# Substitutions in a minibinder against a Hyphomicrobiales plasmid stabilization element

Target, a plasmid stabilization element: MAPRVLILPTALDNYRLAVRETARKWSTEQAKAYSRLLRAGFEGIPEAYARVRIKKDERVGNSLFRLYKIEHHYAVYIVVDDSTFVIAAVLHERMDIPAQLRTIERLTDREYAALMGHPRPKS

Starting minibinder, 94 residues: HLSRAEAQSILARLERQFAELEAEWKRIRAANPNGGPKMLAQLEATLQIIILIYSAAFYAETSIDKGKNDKAARYLSDIEAKLAELRRSIRGLQ

Co-folded model of the target and the binder:
Amino acid sequence: MAPRVLILPTALDNYRLAVRETARKWSTEQAKAYSRLLRAGFEGIPEAYARVRIKKDERVGNSLFRLYKIEHHYAVYIVVDDSTFVIAAVLHERMDIPAQLRTIERLTDREYAALMGHPRPKS
Amino acid sequence: HLSRAEAQSILARLERQFAELEAEWKRIRAANPNGGPKMLAQLEATLQIIILIYSAAFYAETSIDKGKNDKAARYLSDIEAKLAELRRSIRGLQ
Repeated sequence: MAPRVLILPTALDNYRLAVRETARKWSTEQAKAYSRLLRAGFEGIPEAYARVRIKKDERVGNSLFRLYKIEHHYAVYIVVDDSTFVIAAVLHERMDIPAQLRTIERLTDREYAALMGHPRPKS
Repeated sequence: HLSRAEAQSILARLERQFAELEAEWKRIRAANPNGGPKMLAQLEATLQIIILIYSAAFYAETSIDKGKNDKAARYLSDIEAKLAELRRSIRGLQ
């Protein structure tokens, strides 16, 4: 079965903001390029997970989150199974990642449950 | 068979329709923070459709960028069907 990468509304809002900020700070052309780069990065999450699944970034602690860096942002994702991945957030690399992950966990709990039809497993 | 330009035009139209419906869903959710169990269940069911549309749009755009127009057409058809479902779900909330 081909891998599936799903994106929660919180992550969508983060993504849209990142692209909009790039357009404002640089140009519409740069924002279009960055959007394509982020989307290609999201597509690469399953392969990246397959390579590093045993070791997690220290900043995620005991949460179910994993981090995948795409240029100046981290894609925060959850592994549902070997073929299903859920992006919960897109965070700028300069943010306080541990603090942001605590906020993201609270914001995405209901979104995850709606998508999957069951509550997110507790870490 | 769709051309790349046709697929891009269709995706843009569908994404505009989606943005309008998502905004309406957000307004309804904001107006009902203490909704009863039936309202909350309907909002959650609607949210599931929204998330699936975003995924289908992601794959449609990726397929268009790679020149896989038949694959893009299948995702565009899926988005259209899900937008109809989304519209019905939102109507049921009102």

The site comprised a target strand (V5 to I7) and nearby helices, which offered nonpolar residues (P9, L12, F42, A114, L115) among charged ones (R16, R39, E43, R110). The binder engaged it mainly through helix 2. All structures and binding effects here were computed, and none of the binders was made or assayed.

Each variant was compared with the baseline, the best design up to that point. Residues belong to the binder unless identified as the target's.

## 1. L47I and K66R

In helix 2, L47 lay against target P9, E111 and A114, and K66 formed a salt bridge with target E43. Together the substitutions were predicted to be harmful and were dropped. R66 kept the bridge and reached target A40, whereas I47 retained only target A114. Isoleucine, branched close to the backbone, may have fitted less well.

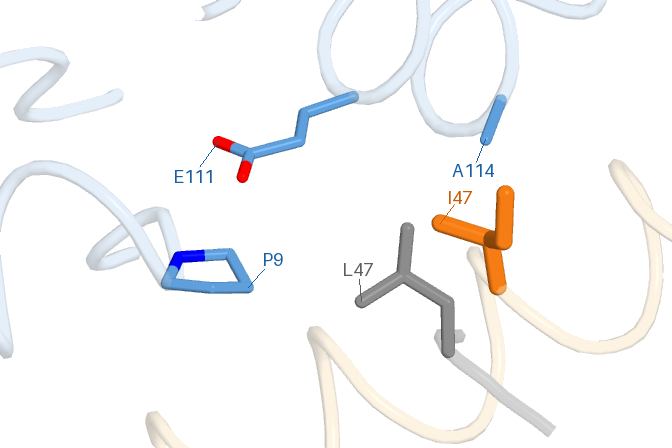
L47I beside target P9, E111 and A114, with the old side chain gray, the new one orange and target residues blue. Here and below, any dashes link polar atoms that lie close in one sampled model; the text follows the consensus of the predictions, so the two can differ.

## 2. Q48H

Q48, in helix 2, hydrogen-bonded to the backbone of target L115. Histidine was predicted to be harmless but no better, so the baseline stood. H48 bonded to the backbone of target A114 and L115, and a backbone hydrogen bond linked F58 with target R39. One polar side chain apparently stood in for the other.

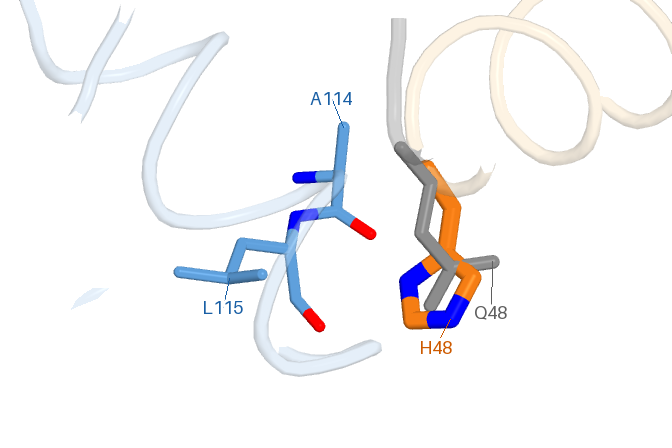
Q48H with target A114 and L115.

## 3. F58S

The ring of F58, in helix 2, rested on target R39, F42 and E43. Serine was predicted to destabilize the complex greatly and was rejected. The variant could not be placed reliably on the target, probably because a small hydroxyl group cannot cover the surface that an aromatic ring buries.

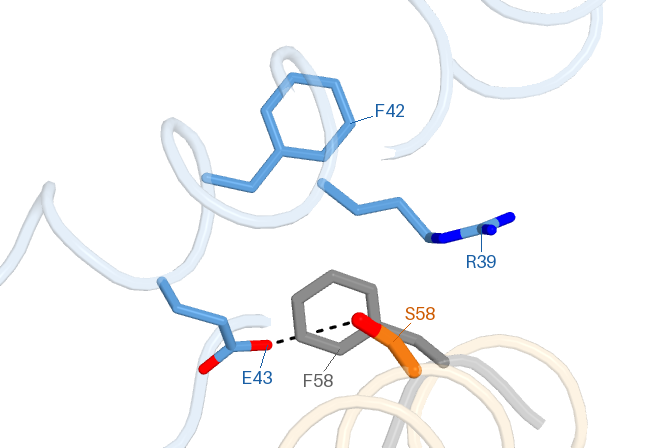
F58S with target R39, F42 and E43.

## 4. E44Q, L52D, Y59Q and E61D

Along helix 2, E44 and E61 formed salt bridges with target R110 and R39, respectively, L52 grazed target L115, and Y59 bonded to the backbone of target V5. The set was predicted to be very harmful and was discarded. Its binding geometry was uncertain. Lost charge pairing or a carboxylate beside a nonpolar surface could have contributed.

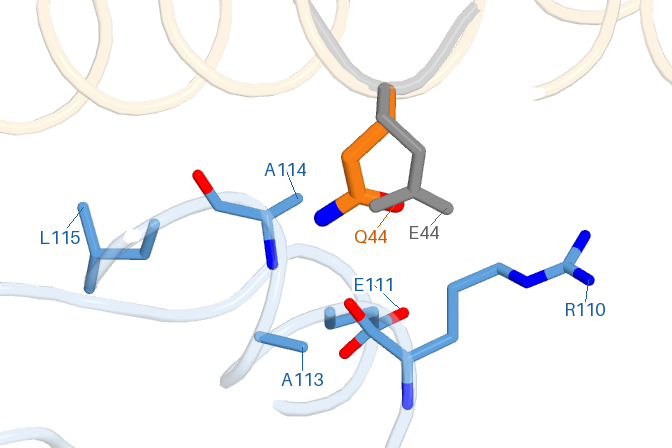
E44Q overlaid on the baseline, with target R110, E111, A113, A114 and L115.

## 5. I51W and F58R

I51, in helix 2, touched target P9 and L115, while F58 covered target R39, F42 and E43. Severe destabilization was predicted, and the baseline was kept. No dependable arrangement emerged. Tryptophan may have been too bulky, or arginine repelled by target R39.

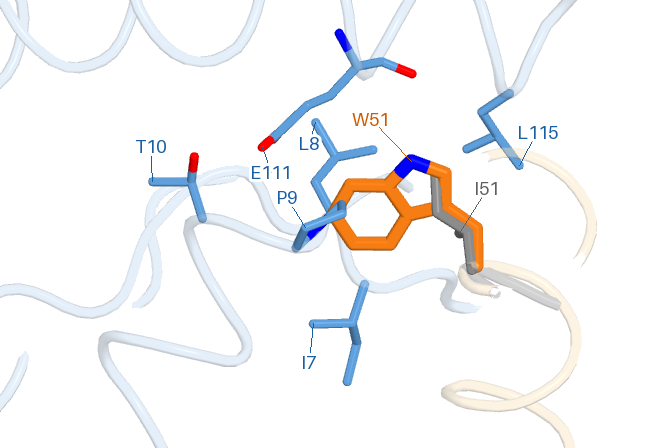
I51W overlaid on the baseline, with target I7 to T10, E111 and L115.

## 6. T62N

T62, in helix 2, only brushed target E43. The substitution was predicted to be neutral and was not retained. N62 hydrogen-bonded to target R39 and E43, but such bonds may merely have replaced those made with water.

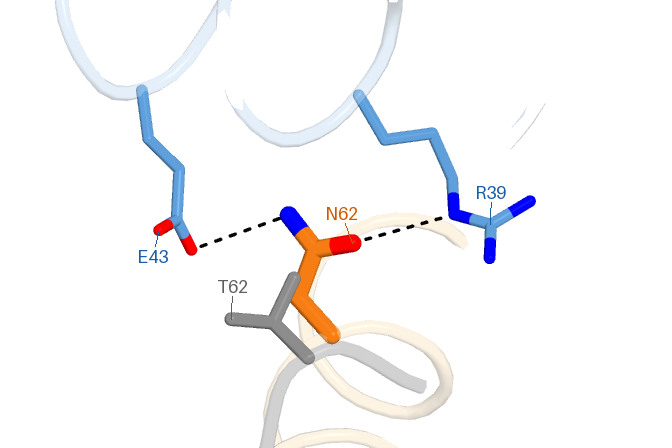
T62N with target R39 and E43.

## 7. Y54M and S55V

Midway along helix 2, Y54 contacted target I7 and L12, and S55 scarcely reached the target strand. The pair was predicted to destabilize the complex strongly and was set aside. With the binder's placement unresolved, loss of the ring and a branched nonpolar group facing the strand were both plausible causes.

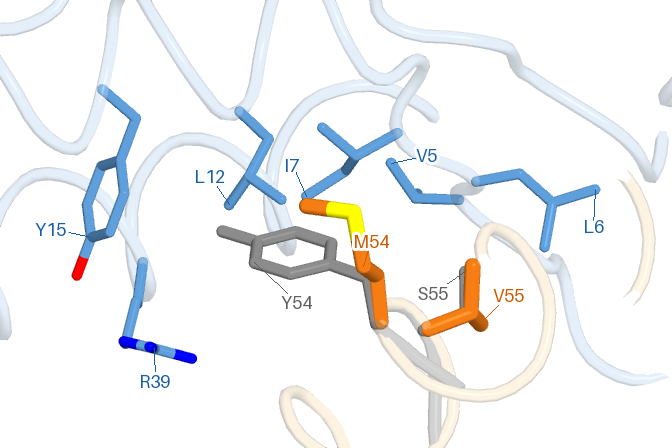
Y54M and S55V overlaid on the baseline, with target V5 to I7, L12, Y15 and R39.

## 8. Y54K and Y59R

Y54 sat against target I7 and L12, and Y59 bonded to the backbone of target V5. Replacing both was predicted to be very harmful, so the tyrosines stayed. New contacts could not be assigned. The hold on the strand may have weakened, although neither substitution could be blamed individually.

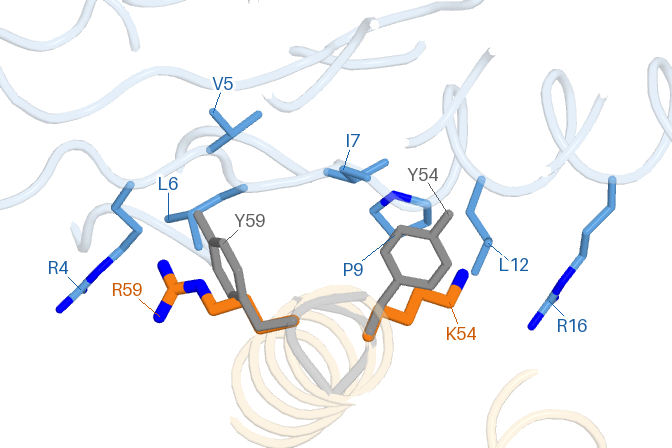
Y54K and Y59R overlaid on the baseline, with target R4 to I7, P9, L12 and R16.

## 9. S55N

S55 made only glancing contact with target V5, L6 and I7. Asparagine was predicted to stabilize the complex greatly, and this variant became the baseline. N55 pressed against target L6 and I7 and hydrogen-bonded to the latter's backbone, while F58 gained contact with target L12. The longer amide probably reached a backbone group that serine could not satisfy.

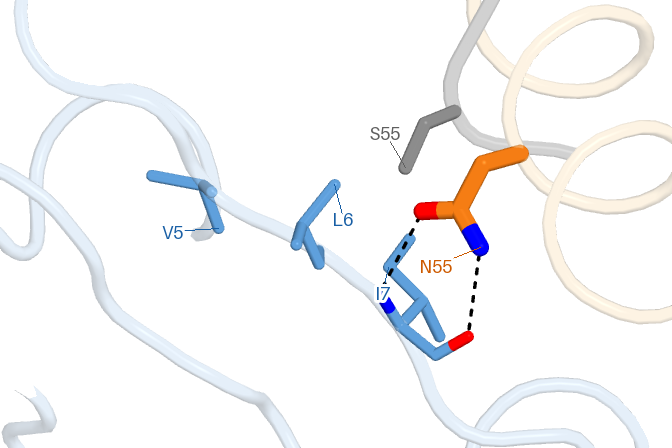
S55N with target V5, L6 and I7.

## 10. Q48F, I51V, F58S and D65E

In the new baseline, Q48 bonded to the backbone of target A114 and L115, and I51 touched target P9, E111 and L115. F58 lay among target I7, L12, Y15, R39 and F42, and D65, also in helix 2, paired with target R39. The combination was predicted to be very harmful and was rejected. It had no reliable placement, and F58S, damaging alone in variant 3, may have sufficed to explain this.

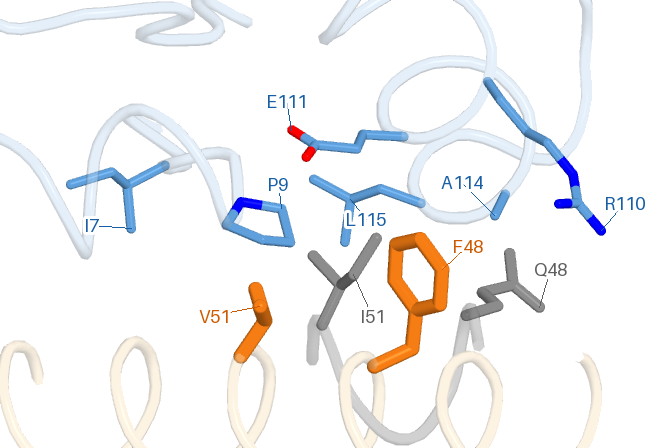
I51V and Q48F with target I7, P9, R110, E111, A114 and L115.

## 11. E44Q, F58V, D65Y and K66R

E44, D65 and K66 formed salt bridges with target R110, R39 and E43, respectively, and F58 filled the patch around target F42. A large destabilization was predicted, leaving the baseline unchanged. Of these bridges, only that at position 66 survived. Q44 touched target A114, Y65 target R36, and V58 only target I7. Reduced burial and lost charge pairing may both have mattered.

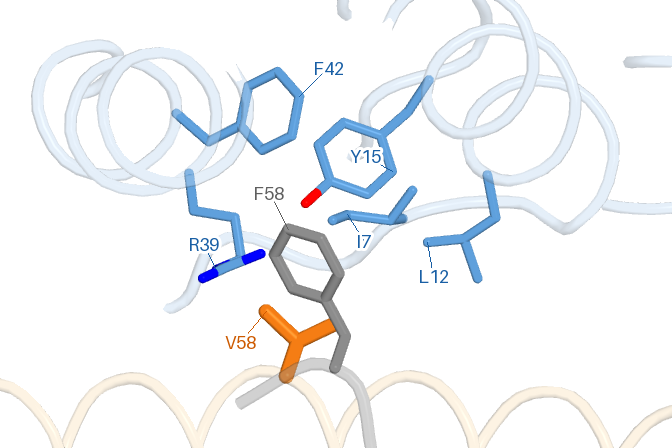
F58V with target I7, L12, Y15, R39 and F42.

## 12. N55V

N55 contacted target L6 and I7 and bonded to the strand backbone. Valine was predicted to be very harmful, so asparagine remained. The binder's position became uncertain, consistent with a need for the side-chain hydrogen bond, which valine cannot form.

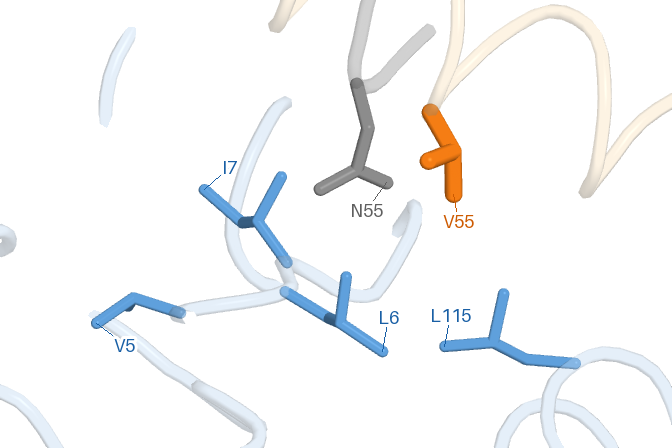
N55V with target V5, L6, I7 and L115.

## 13. L2N, F58W, T62F and G92A

L2, in a loop, and G92, in helix 3, lacked persistent target contacts. F58 occupied its patch, and T62 hydrogen-bonded to target R39. This variant was predicted to destabilize the complex substantially and was dropped. W58 kept most of the patch but lost target I7, F62 touched target R39 without bonding, and K66 lost its bridge to target E43. The larger rings, a helical turn apart, may have crowded this region.

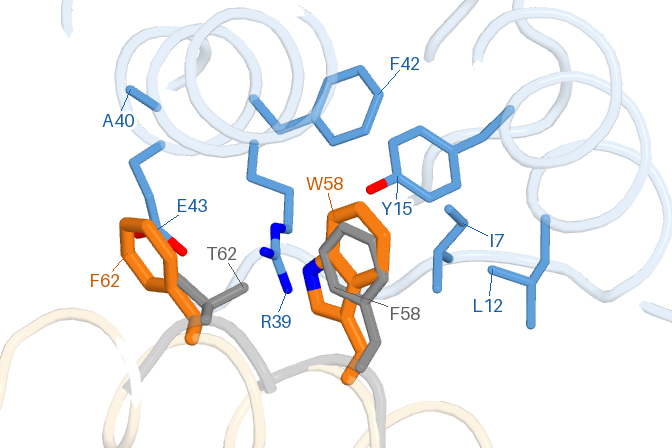
F58W and T62F with target I7, L12, Y15, R39, A40, F42 and E43.

## 14. L47I

In this baseline, L47 touched only target A114. Isoleucine alone was predicted to be harmful and was not adopted. I47 touched the same residue, so the contacts did not explain the result. Its lower helix propensity offered a possible reason, both here and in variant 1.

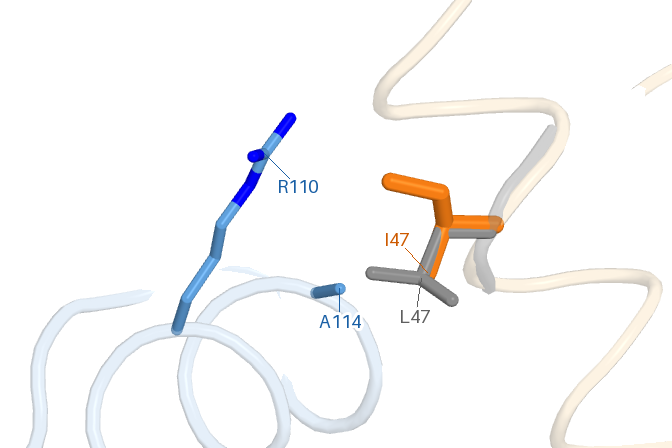
L47I with target R110 and A114.

## 15. R29D and Q48K

R29, in helix 1, had no lasting target contact, while Q48 bonded to the backbone of target A114 and L115. The pair was predicted to be helpful and entered the baseline. D29 formed a salt bridge with target R110, which left E44 and gained contacts with W25 and L47. K48 lost the backbone bonds but still touched target A114. Reversing a positive charge near the target arginine plausibly helped, although it was not examined alone.

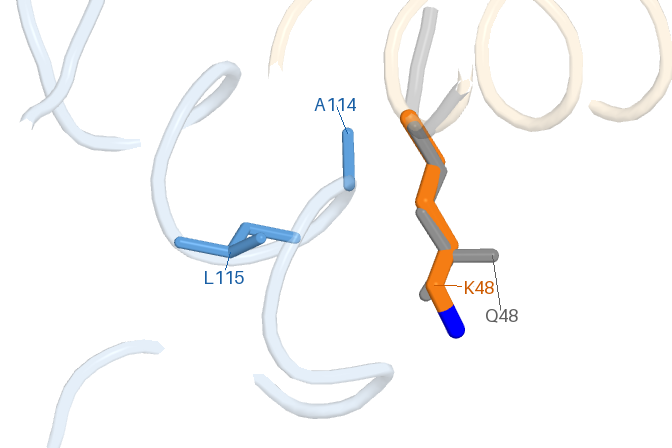
Q48K with target A114 and L115.

## 16. L47F, Y54K, T62D and S89A

L47 contacted target R110 and A114; Y54, target P9, L12 and R16; and T62, target R39. S89, in helix 3, had no regular target partner. The set was predicted to stabilize the complex and was carried forward. F47 additionally reached target P9 and E111, D62 formed a salt bridge with target R39, and K54 retained target P9 and L12. Elsewhere, K48 gained target L115 and N55 lost target L6.

Broader packing and better charge matching may have shared the credit. Y54K, also present in variant 8, was evidently tolerable here, perhaps because lysine's hydrocarbon stem replaced some of the ring's packing.

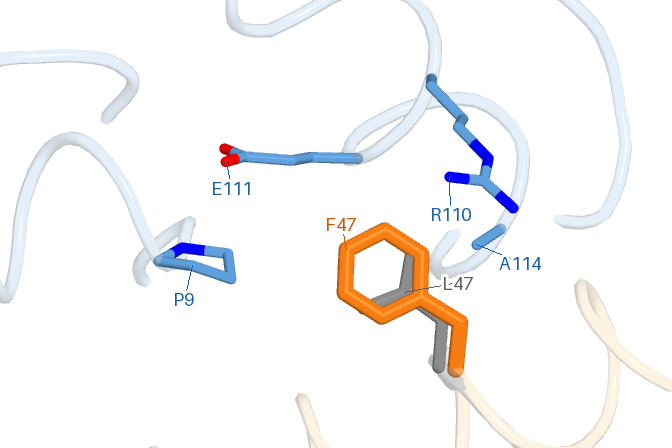
L47F with target P9, R110, E111 and A114.

## 17. W25F and F47L

W25, in helix 1, leaned on target R110, and F47 spanned target P9, R110, E111 and A114. The substitutions were predicted to be harmless, without displacing the baseline. F25 made no persistent contact, L47 lost target P9 and E111, and K48 lost target L115. These contacts therefore seemed dispensable, which argued against crediting F47 alone for variant 16.

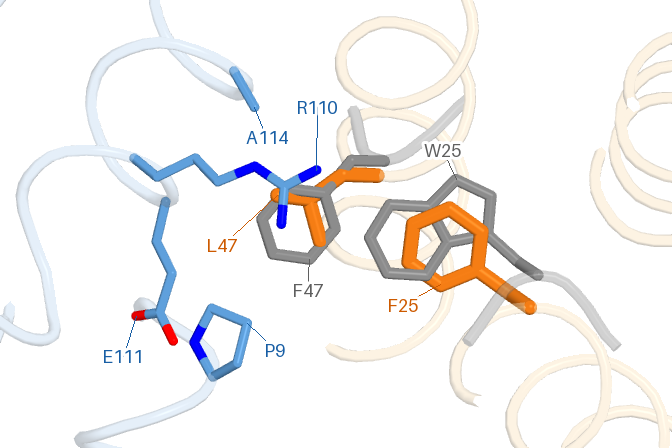
F47L and W25F with target P9, R110, E111 and A114.

## 18. E44M

E44 now touched only target A114. Methionine was predicted neither to stabilize nor to destabilize the complex appreciably, and glutamate was kept. M44 lay against target R110, A113 and A114, but W25 lost target R110, so the changes may have cancelled.

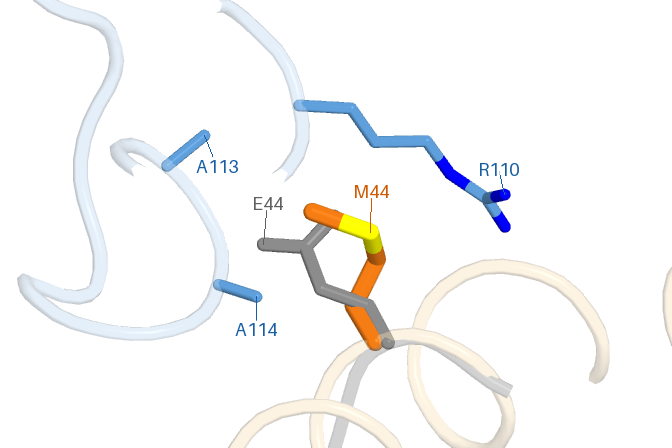
E44M with target R110, A113 and A114.

## The best design and what the predictions favored

Variant 16 was the best overall and was predicted to form a far more stable complex than the starting design. It carried R29D, L47F, Q48K, Y54K, S55N, T62D and S89A, and its interface was modelled with confidence.

Final sequence: HLSRAEAQSILARLERQFAELEAEWKRIDAANPNGGPKMLAQLEATFKIIILIKNAAFYAEDSIDKGKNDKAARYLSDIEAKLAELRRAIRGLQ

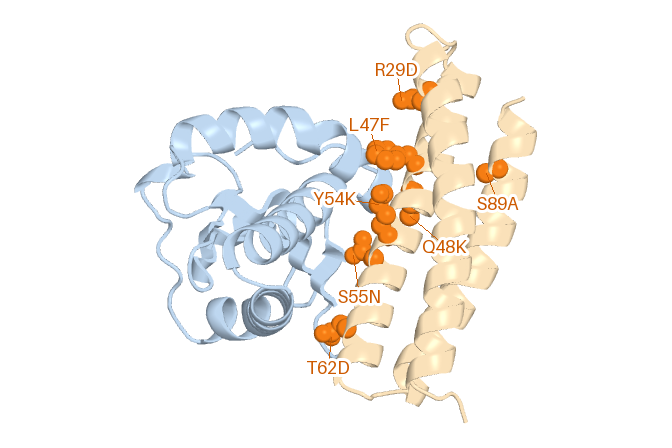
The final complex, with the target pale blue, the binder pale orange and side chains differing from the start as orange spheres.

The predictions most clearly favored two anchors on helix 2: asparagine at 55, bonding to the backbone of target I7, and phenylalanine at 58, seated among target I7, L12, Y15, R39 and F42. I51 against target P9 and L115, and Y59 at the backbone of target V5, appeared worth keeping, although neither was varied alone.

Around this core, the favored design matched the target's charges, with D29 facing target R110, acidic residues at 61, 62 and 65 facing target R16, R36 and R39, and K66 facing target E43. Position 47 suited leucine or phenylalanine, while 44, 48 and 54 allowed some variation.

The predictions disfavored serine or valine at 55, serine at 58 and isoleucine at 47, as well as every combination that replaced F58, even with tryptophan. Extra peripheral contacts, as with H48, N62 or M44, brought no predicted gain by themselves.